# Substitutions at a nanobody interface with an NTF2 family protein

## The starting complex

The starting design was a 113-residue nanobody (VHH) modelled against a nuclear transport factor 2 (NTF2) family protein from Actinomycetota, possibly a single domain of it. All structures and effects on binding described here are a model's plausible estimates, and none was measured.

Target sequence: MTPQEIAEKHINAVSAGDPVLMAADYADDAILIRGSDTYFGKTEIYGYFKSVPERLGTAEVEFTNVEIKGNTIVFDWRISNSSANASGQDHLVIANGLIVKQEVFLKESDF

Starting nanobody: DVQLVESGGGLVQPGGSLRLSCAASESIFSERFMAWYRQGPGEQRELVAVIAPSGTTYYADSVKGRFTISRDNAKNMVYLLMSNLRPEDTAVYYCNRGSGGPWGQGTQVTVSS

Co-folded model of the target and the binder:
């Protein structure tokens, strides 16, 4: 899959709130870093994604920008229907058609 | 569990270099993530660098371009090459096979003029 195809699939998986689909395109030894939280490997990343619907409650994630820079996907996002403010930017590195690294940069973190 | 022993710290001038080493026991080293963390005075321990079994690396923004993590699976060693060191890099450095403890003694790095 191309980085563009992975980006579209990942956005759809997040919107559906489906942790299996959210984790589907990660390499087995992918790394996800979110502030001080670290997730080493697909199993831990899947565990993180399972927590997302509970943490969102009734709020929804809005992707405000998607940019492809070679093998890197950059997502800008915000929580769009909550009184709490949360927003961030994710950088996803693609290798061999899979996500191998993701950094979550929180701009506002009520989330 | 595996014992991890850090070494190679010391006193260095700003702009200098150090190479930290982490020796691990022989069990299942090649299948593990390995990471360097550091803790400065009065600060919480922070992730500095990670190397996956595949060789995929991550670096904290504060050290990107200056630090290099590597591993030698035949020797069960992980290294952190630190260059262009700054006073804010002063910390005790720890290696670990993931997040959490237990932590070893670490190795002190002090950067001062």
């Amino acid at each position: 899959m191309t980085p563009q195809e992975i980006a579209e699939k990942h956005i759809n998986a997040v919107s559906a709130g489906d942790p299996v689909l959210m984790a589907a395109d990660y390499a087995d030894d992918a790394i996800l870093i979110r502030g001080s939280d670290t997730y080493f490997g697909k199993t831990e990343i899947y565990g993180y994604f399972k927590s997302v619907p509970e943490r969102l409650g009734t709020a929804e994630v809005e992707f405000t920008n998607v940019e492809i820079k070679g093998n890197t996907i950059v997502f800008d996002w915000r929580i769009s229907n909550s009184s709490a403010n949360a927003s961030g930017q994710d950088h996803l590195v693609i290798a061999n058609g899979l996500i191998v690294k993701q950094e979550v940069f929180l701009k506002e973190s009520d989330f | 569990d595996v014992q991890l022993v850090e070494s190679g710290g010391g006193l260095v001038q700003p702009g200098g270099s150090l190479r930290l080493s982490c020796a691990a026991s022989e069990s299942i080293f090649s299948e593990r993530f390995m990471a360097w963390y550091r803790q400065g005075p009065g600060e919480q321990r922070e992730l500095v660098a990670v190397i996956a079994p595949s060789g995929t690396t991550y670096y904290a923004d504060s050290v990107k371009g200056r630090f290099t993590i590597s591993r030698d699976n035949a020797k069960n060693m992980v290294y952190l090459l630190m260059s262009n060191l700054r006073p804010e890099d002063t910390a005790v450095y720890y290696c670990n096979r993931g997040s959490g403890g237990p932590w070893g003694q670490g190795t002190q790095v002090t950067v001062s003029s």

Residues are numbered sequentially along each chain, not by an antibody scheme. The nanobody lay against target strands and their adjoining loops, mainly through CDR2. Its Phe33, in CDR1, rested on target Asp29, Ile31, Phe40 and Gly41, and its Val50 on Ile31 and Phe40. Binder Ala52 touched target Asp29, to which binder Ser54 was hydrogen-bonded. Further along, the backbone of binder Thr57 bonded to target Lys101, while target Glu103 lay near binder Asp61 and formed a salt bridge with binder Lys64.

Every substitution below was made in the nanobody. Each trial was built on and compared with the working design, the best obtained up to that point.

## CDR2 and the neighbouring loops

Trial 1 combined Ser54Arg/Tyr58Glu/Gly98Pro. Ser54 had bonded to target Asp29, Tyr58 had lain against target Ile33, Lys101 and Glu103, and Gly98, in CDR3, had grazed target Phe40. Computed binding went down sharply, and the model could not place the variant with confidence. Losing the serine's hydrogen bonds, bringing a carboxylate near Glu103 or stiffening CDR3 could each have contributed.

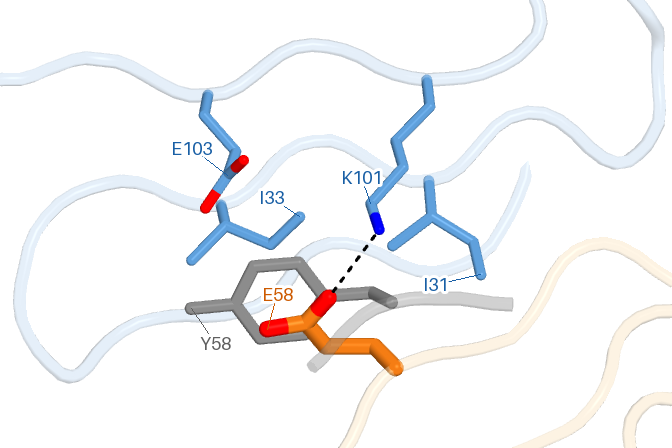
Tyr58Glu beside target Ile31, Ile33, Lys101 and Glu103, with the old side chain in gray, the new one in orange and target residues in blue. The close-ups each come from a single predicted structure, whose polar contacts are dashed; some don't hold up in repeat predictions, and the text doesn't count them.

Trial 2 tested Thr56Arg alone, at a CDR2 position that only brushed target Ile31, Val100 and Lys101. The variant outperformed in silico and became the working design. The arginine packed against target Asp29 and formed a salt bridge with it, a likely source of the gain. Elsewhere, binder Phe33 left Ile31, but binder Ala35 met Phe40, and framework residues Tyr37 and Leu47 gained a hydrogen bond and a packing contact, respectively, with target Thr38.

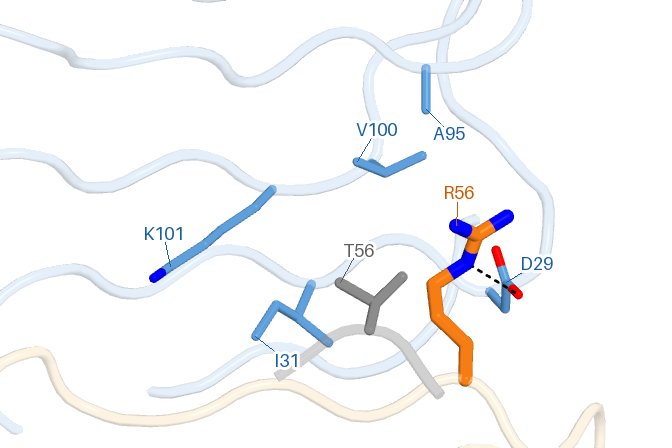
Thr56Arg with target Asp29, Ile31, Val100 and Lys101.

In trial 3, Phe33His/Ala52Phe altered the ring covering target Asp29, Phe40 and Gly41, together with an alanine that just reached Asp29. The pair was predicted to be strongly deleterious. No reliable binding mode emerged, so contacts could not show why the two rings were unfavorable in this background.

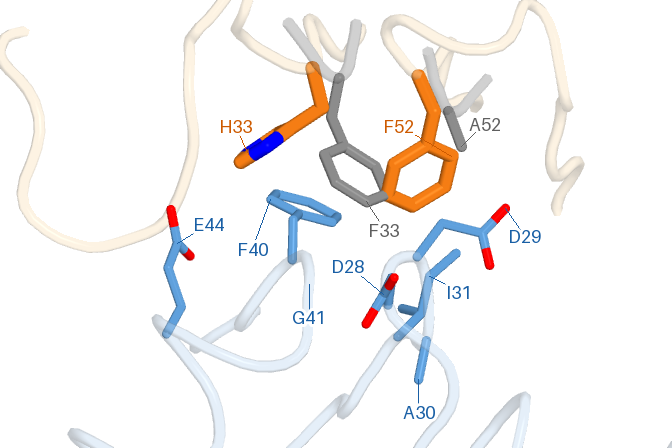
Phe33His/Ala52Phe with target Asp29, Ile31, Phe40 and Gly41.

Trial 4, Gly98Ala, added a methyl group where the glycine had skimmed target Thr38 and Phe40. Computed binding went down. The alanine did pack on Phe40, but binder Ala35 lost that ring, Tyr37 lost its bond to Thr38 and Leu47 left target Ile33. Even this small addition may have propped the two surfaces apart.

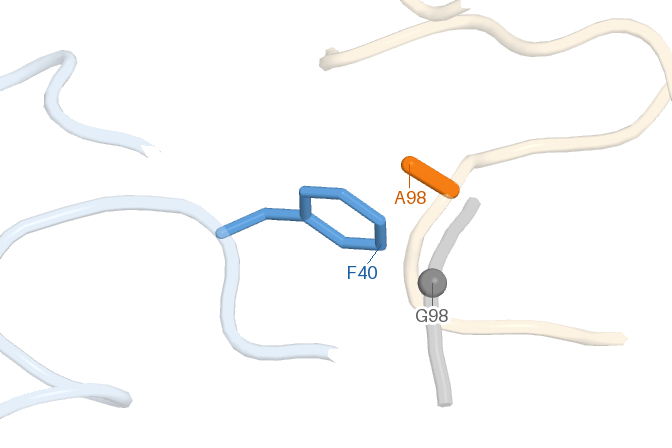
Gly98Ala next to target Phe40.

Trial 5 introduced Arg56His/Tyr59Trp, replacing the salt-bridge partner of target Asp29 and a tyrosine in marginal contact with target Lys101. This variant underperformed in silico. His56 hydrogen-bonded to Asp29 and touched Val100, the Trp59 backbone bonded to Lys101, and Ala52 settled against Asp29. These gains apparently did not offset the loss of the salt bridge, the Tyr37 bond to Thr38, and the packing of Leu47 on Thr38 and Phe40.

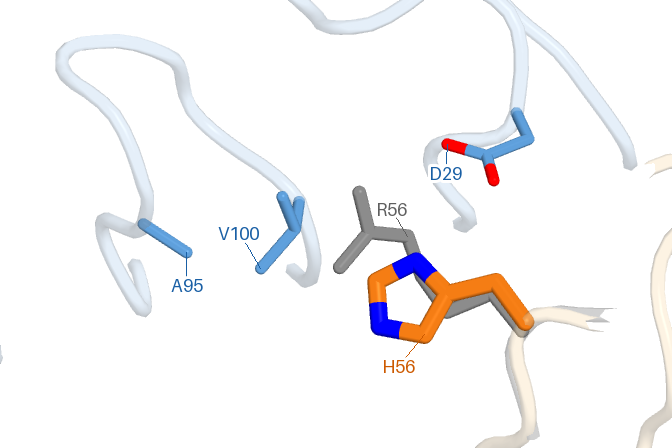
Arg56His with target Asp29 and Val100.

## The patch over target Phe40

Both residues changed in trial 6, Ala35Lys/Val50Met, had packed on target Phe40. The predicted effect was severely deleterious, with no dependable placement of the nanobody. Small nonpolar side chains fit closely against an aromatic ring, and longer ones, particularly a charged lysine, probably lacked room.

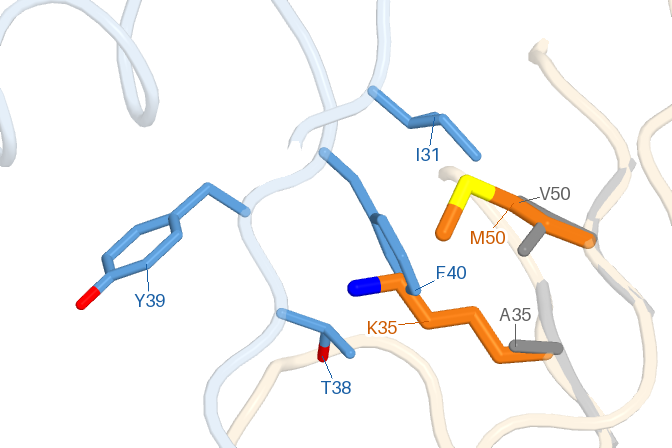
Ala35Lys/Val50Met overlaid on the working design's pose, with target Ile31, Thr38 and Phe40.

Trial 7, Phe33Tyr/Val50Gln, added a hydroxyl to the ring over target Asp29, Phe40 and Gly41, and an amide in place of the valine on Phe40. Computed binding dropped steeply, and the complex was poorly defined. Burying polar groups without partners is costly, which may account for either substitution faring badly.

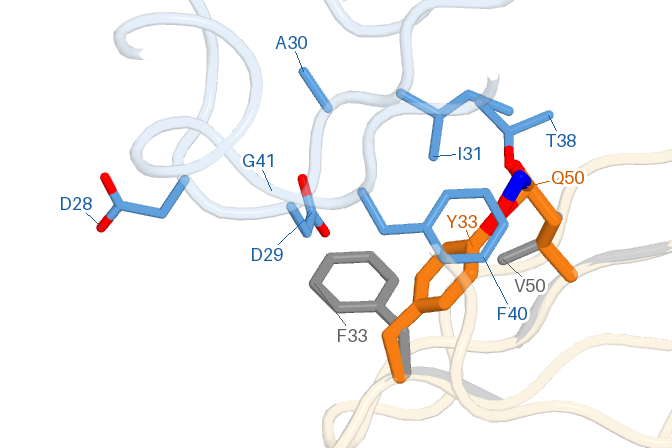
Phe33Tyr/Val50Gln overlaid on the working design's pose, with target Asp29, Ile31, Phe40 and Gly41.

In trial 8, Val50Tyr/Arg56Tyr placed aromatic rings where the valine had met target Phe40 and the arginine had paired with target Asp29. The variant underperformed by a wide margin in silico and had no convincing orientation. Crowding at position 50 was a plausible cause, although the salt bridge was removed at the same time.

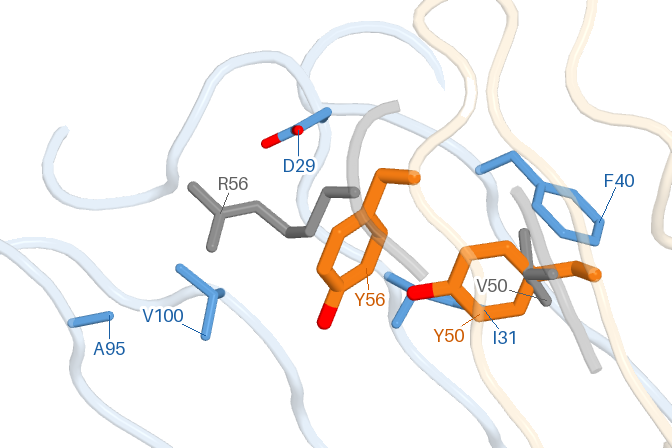
Val50Tyr/Arg56Tyr with target Asp29, Ile31, Phe40 and Val100.

Trial 9 paired Phe33Arg/Tyr59Phe, changing the ring on target Asp29, Phe40 and Gly41 and the tyrosine at the edge of Lys101. Computed binding fell far below that of the working design, and the docking was uncertain. Despite the nearby aspartate, a long, charged chain may have been a poor replacement for a ring against Phe40. The missing hydroxyl at position 59 was not tested separately.

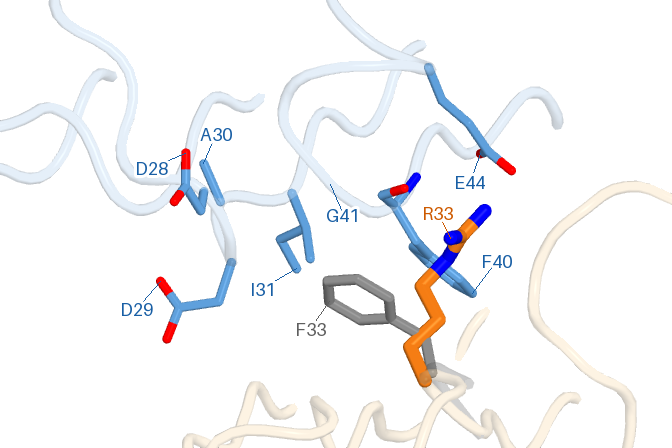
Phe33Arg overlaid on the working design's pose, with target Asp29, Ile31, Phe40 and Gly41.

Trial 10 made both Phe33 and Tyr58 aliphatic, through Phe33Val/Tyr58Leu. Phe33 had covered the Phe40 patch, while Tyr58 by then packed on target Ile31, Val100 and Lys101 and hydrogen-bonded to the backbones of Asp29 and Val100. The combination was predicted to be highly deleterious and yielded no trustworthy complex. Hydrophobicity alone was perhaps insufficient, since neither replacement offers a flat face and leucine has no side-chain hydrogen-bonding group.

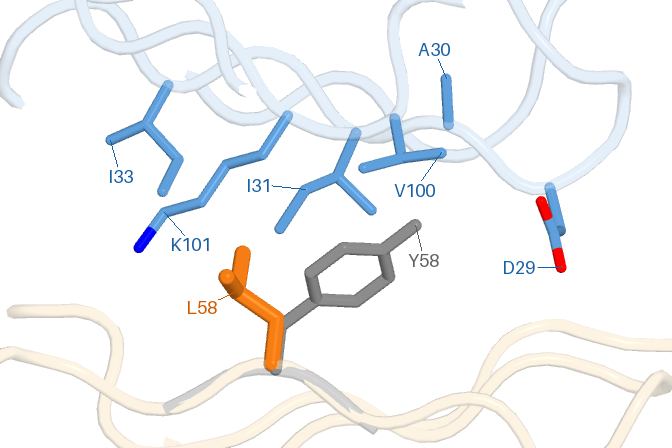
Tyr58Leu overlaid on the working design's pose, with target Asp29, Ile31, Val100 and Lys101.

## The surface between target Asp29 and Lys101

Trial 11, Met34Val/Tyr58His, changed a CDR1 methionine with no steady target contact and the same tyrosine, which spanned target Asp29, Ile31, Val100 and Lys101. Computed binding went up, and both substitutions were carried forward. His58 kept the packing on Ile31 and Val100 without the tyrosine's hydrogen bonds, and the backbone of binder Tyr59 gained a bond to Lys101. The smaller ring may have let this strand approach the target more closely. Val34 made no steady contact, but an indirect contribution could not be excluded.

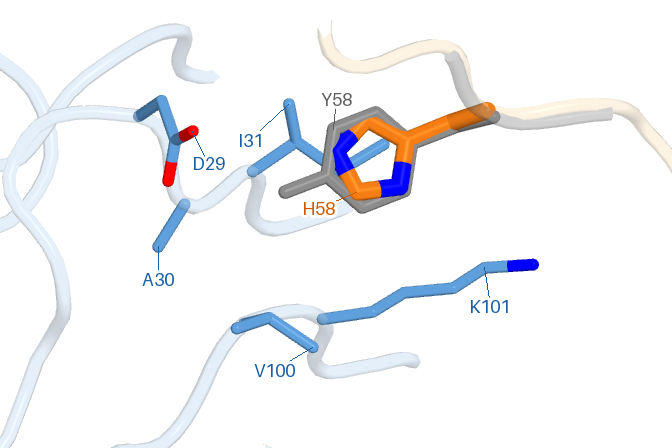
Tyr58His with target Asp29, Ile31, Val100 and Lys101.

Trial 12 comprised Ala35Leu/Arg56Lys/Tyr59Arg. The original residues had, respectively, packed on target Phe40, engaged Asp29 and Val100, and bonded through the backbone to Lys101. The variant underperformed badly in silico and could not be positioned reliably. Lysine preserved the charge at position 56, so suspicion fell more on added bulk at 35 or a positive charge near Lys101, though none of the three was isolated.

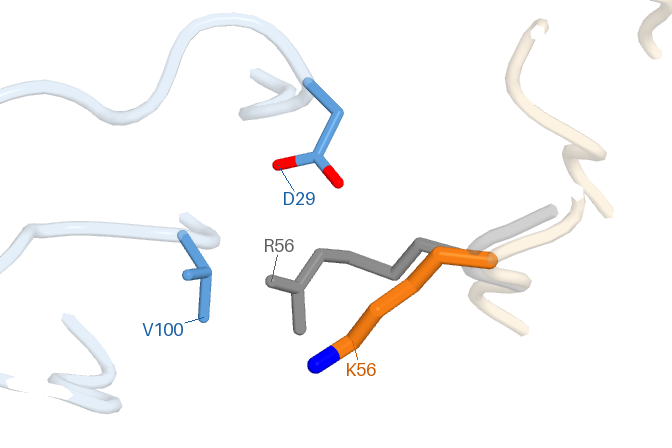
Arg56Lys overlaid on the working design's pose, with target Asp29 and Val100.

In trial 13, Arg56Thr/Gly100Asn restored the starting threonine in place of the arginine on target Asp29 and Val100, and changed a CDR3 glycine that had no steady contact. The pair was predicted to be beneficial and entered the working design. Thr56 packed on Asp29, His58 gained a hydrogen bond to the Asp29 backbone, and binder Asn100 made no steady contact. The salt bridge was thus dispensable in this background, possibly because the histidine now helped hold the same loop. An effect of Asn100 on the shape of CDR3 was also possible.

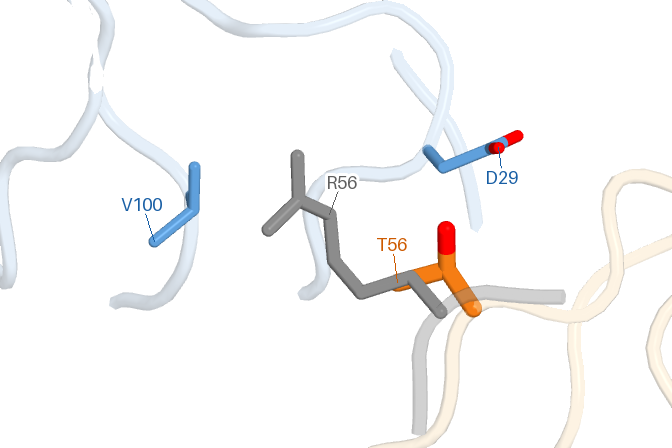
Arg56Thr with target Asp29 and Val100.

## The region around target Ile31 and Gly41

Trial 14 examined Val50Phe alone, where the valine lay against target Ile31 and Phe40. Computed binding went down markedly, leaving no credible docked arrangement. Because the new side chain was entirely nonpolar, the result pointed to size or shape as the constraint, consistent with the earlier variants carrying methionine, glutamine or tyrosine here.

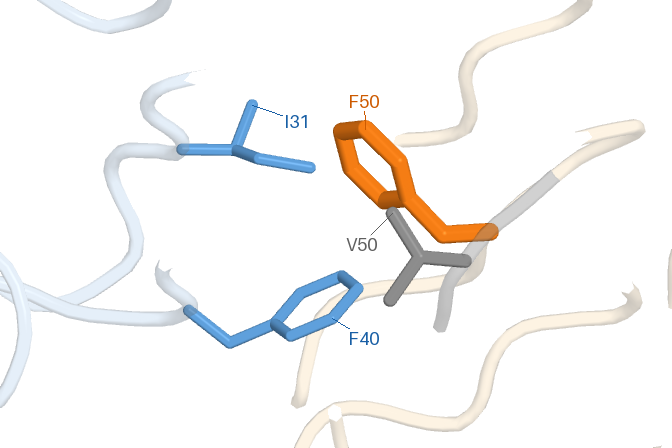
Val50Phe with target Ile31 and Phe40.

Trial 15 combined Ala52Phe/Tyr59Met. The alanine had scarcely reached target Asp29, and the tyrosine's backbone had bonded to target Lys101. The variant was predicted to be strongly deleterious. Phe52 spread over Asp29, Ile31, Phe40 and Gly41, but the nanobody shifted, Phe33 lost Asp29 and Gly41, and Tyr37 lost its bond to Thr38. Met59 only grazed Lys101. The two phenylalanines seemed to compete for one surface.

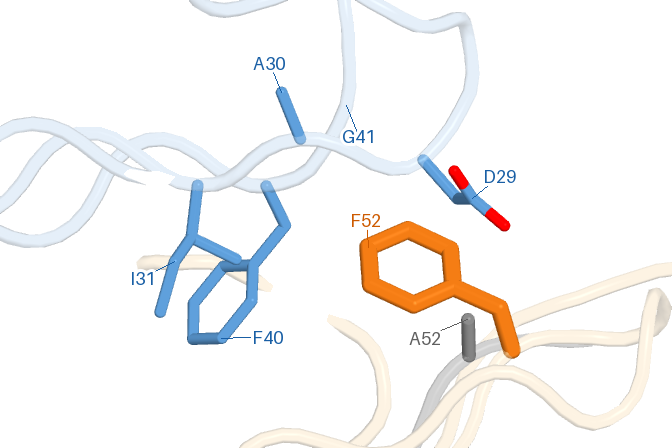
Ala52Phe with target Asp29, Ile31, Phe40 and Gly41.

Trial 16, Ala52Phe/Thr57Ile, changed the same alanine along with a threonine that no longer had a steady contact. It underperformed in silico, though less severely. Phe52 covered the same target residues, and Ile57 made no steady contact. Phe33 again lost Asp29 and Gly41, and the Tyr37 bond again disappeared, suggesting that crowding persisted with Tyr59 intact.

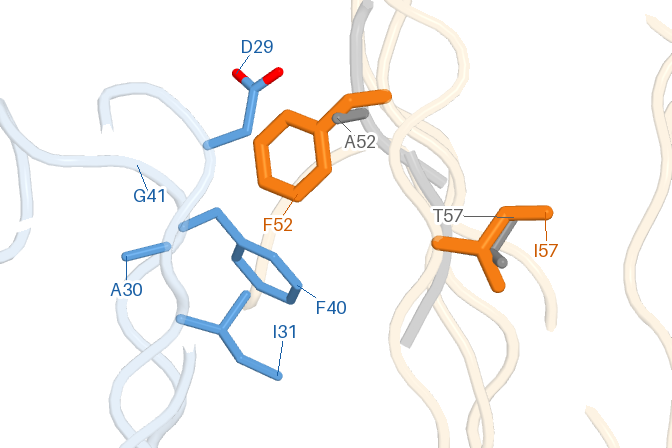
Ala52Phe/Thr57Ile with target Asp29, Ile31, Phe40 and Gly41.

Trial 17 used Phe33His/Ala52Phe/Tyr59Met, adding to the substitutions of trial 15 a smaller ring where Phe33 had met target Asp29, Phe40 and Gly41. Computed binding went down relative to the working design, but by less than in trial 15. His33 packed only on Phe40 and left the wider patch to Phe52, which probably eased the crowding. Met59 still lacked the bond to Lys101, however, and both Tyr37 and Leu47 lost their hold on target Thr38.

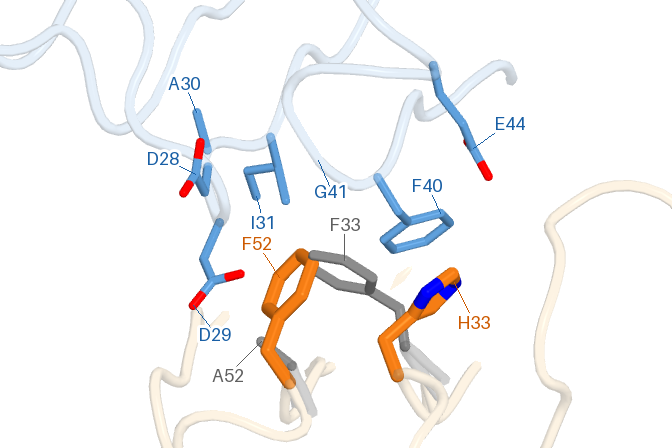
Phe33His/Ala52Phe with target Asp29, Ile31, Phe40 and Gly41.

Trial 18 introduced Ile28Asn/Phe33His/Ala52Phe. Ile28, in CDR1, had no steady target contact, Phe33 covered Asp29, Phe40 and Gly41, and Ala52 lay at the edge of Asp29. The variant outperformed the working design in silico and replaced it. His33 and Phe52 divided the patch as in trial 17, and Val50 lost Ile31, but the contacts with Thr38 and Lys101 survived. Retaining Tyr59 may have mattered, as may Asn28, although it made no steady contact. The same two rings had fared poorly in trial 3, so their value apparently depended on the surrounding sequence.

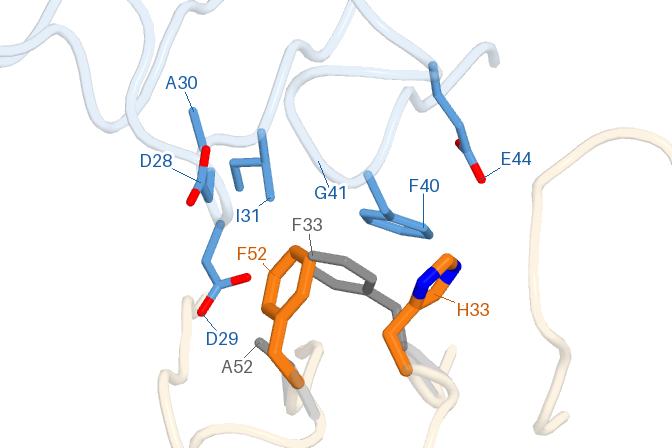
Phe33His/Ala52Phe with target Asp29, Ile31, Phe40 and Gly41.

## The resulting interface

The trial 18 variant was the best design overall. It carried Ile28Asn/Phe33His/Met34Val/Ala52Phe/Tyr58His/Gly100Asn, its interface was modelled with confidence, and its computed binding was far above that of the start.

Final nanobody: DVQLVESGGGLVQPGGSLRLSCAASESNFSERHVAWYRQGPGEQRELVAVIFPSGTTHYADSVKGRFTISRDNAKNMVYLLMSNLRPEDTAVYYCNRGSNGPWGQGTQVTVSS

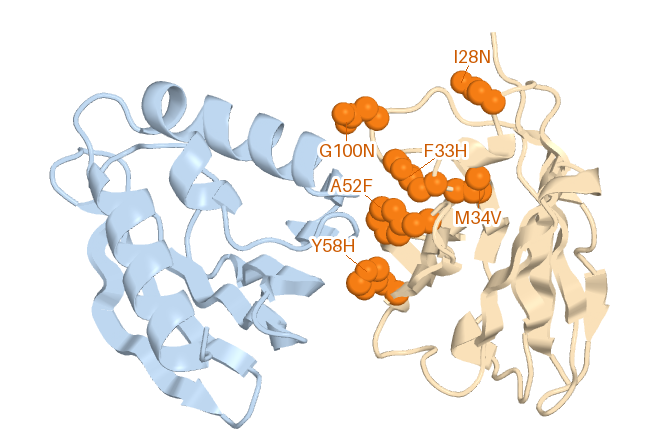
The whole final complex, with the target in pale blue, the nanobody in pale orange and side chains that differ from the start as orange spheres.

The predictions favor a close-fitting, largely nonpolar surface around target Phe40, supplied by binder His33, Ala35, Tyr37, Leu47, Val50 and Phe52. They favor small side chains at 35 and 50, glycine over alanine at 98, and a ring at 33. A phenylalanine at 52 can cover target Asp29, Ile31, Phe40 and Gly41, but it was favored only alongside His33, Asn28 and Tyr59.

Around this core, the modelled target accepts mostly neutral hydrogen-bonding partners. Binder Ser54 and Thr56 engage Asp29, while the compact ring of His58 bonds to its backbone and packs on Ile31. Binder Tyr37 bonds to target Thr38, and binder Ser99 reaches the Thr38 backbone and packs on Asp37. Target Lys101 is held by the Tyr59 backbone and a salt bridge from binder Asp61, although that aspartate remains near the like-charged target Glu103.

The predictions argue against enlarging position 50 and, less directly, against bulk at 35, phenylalanines at both 33 and 52, or replacing Tyr59. Above all, they disfavor gaining a local contact at the expense of the Tyr37 bond to target Thr38, which was lost in every underperforming variant that could still be placed on the target.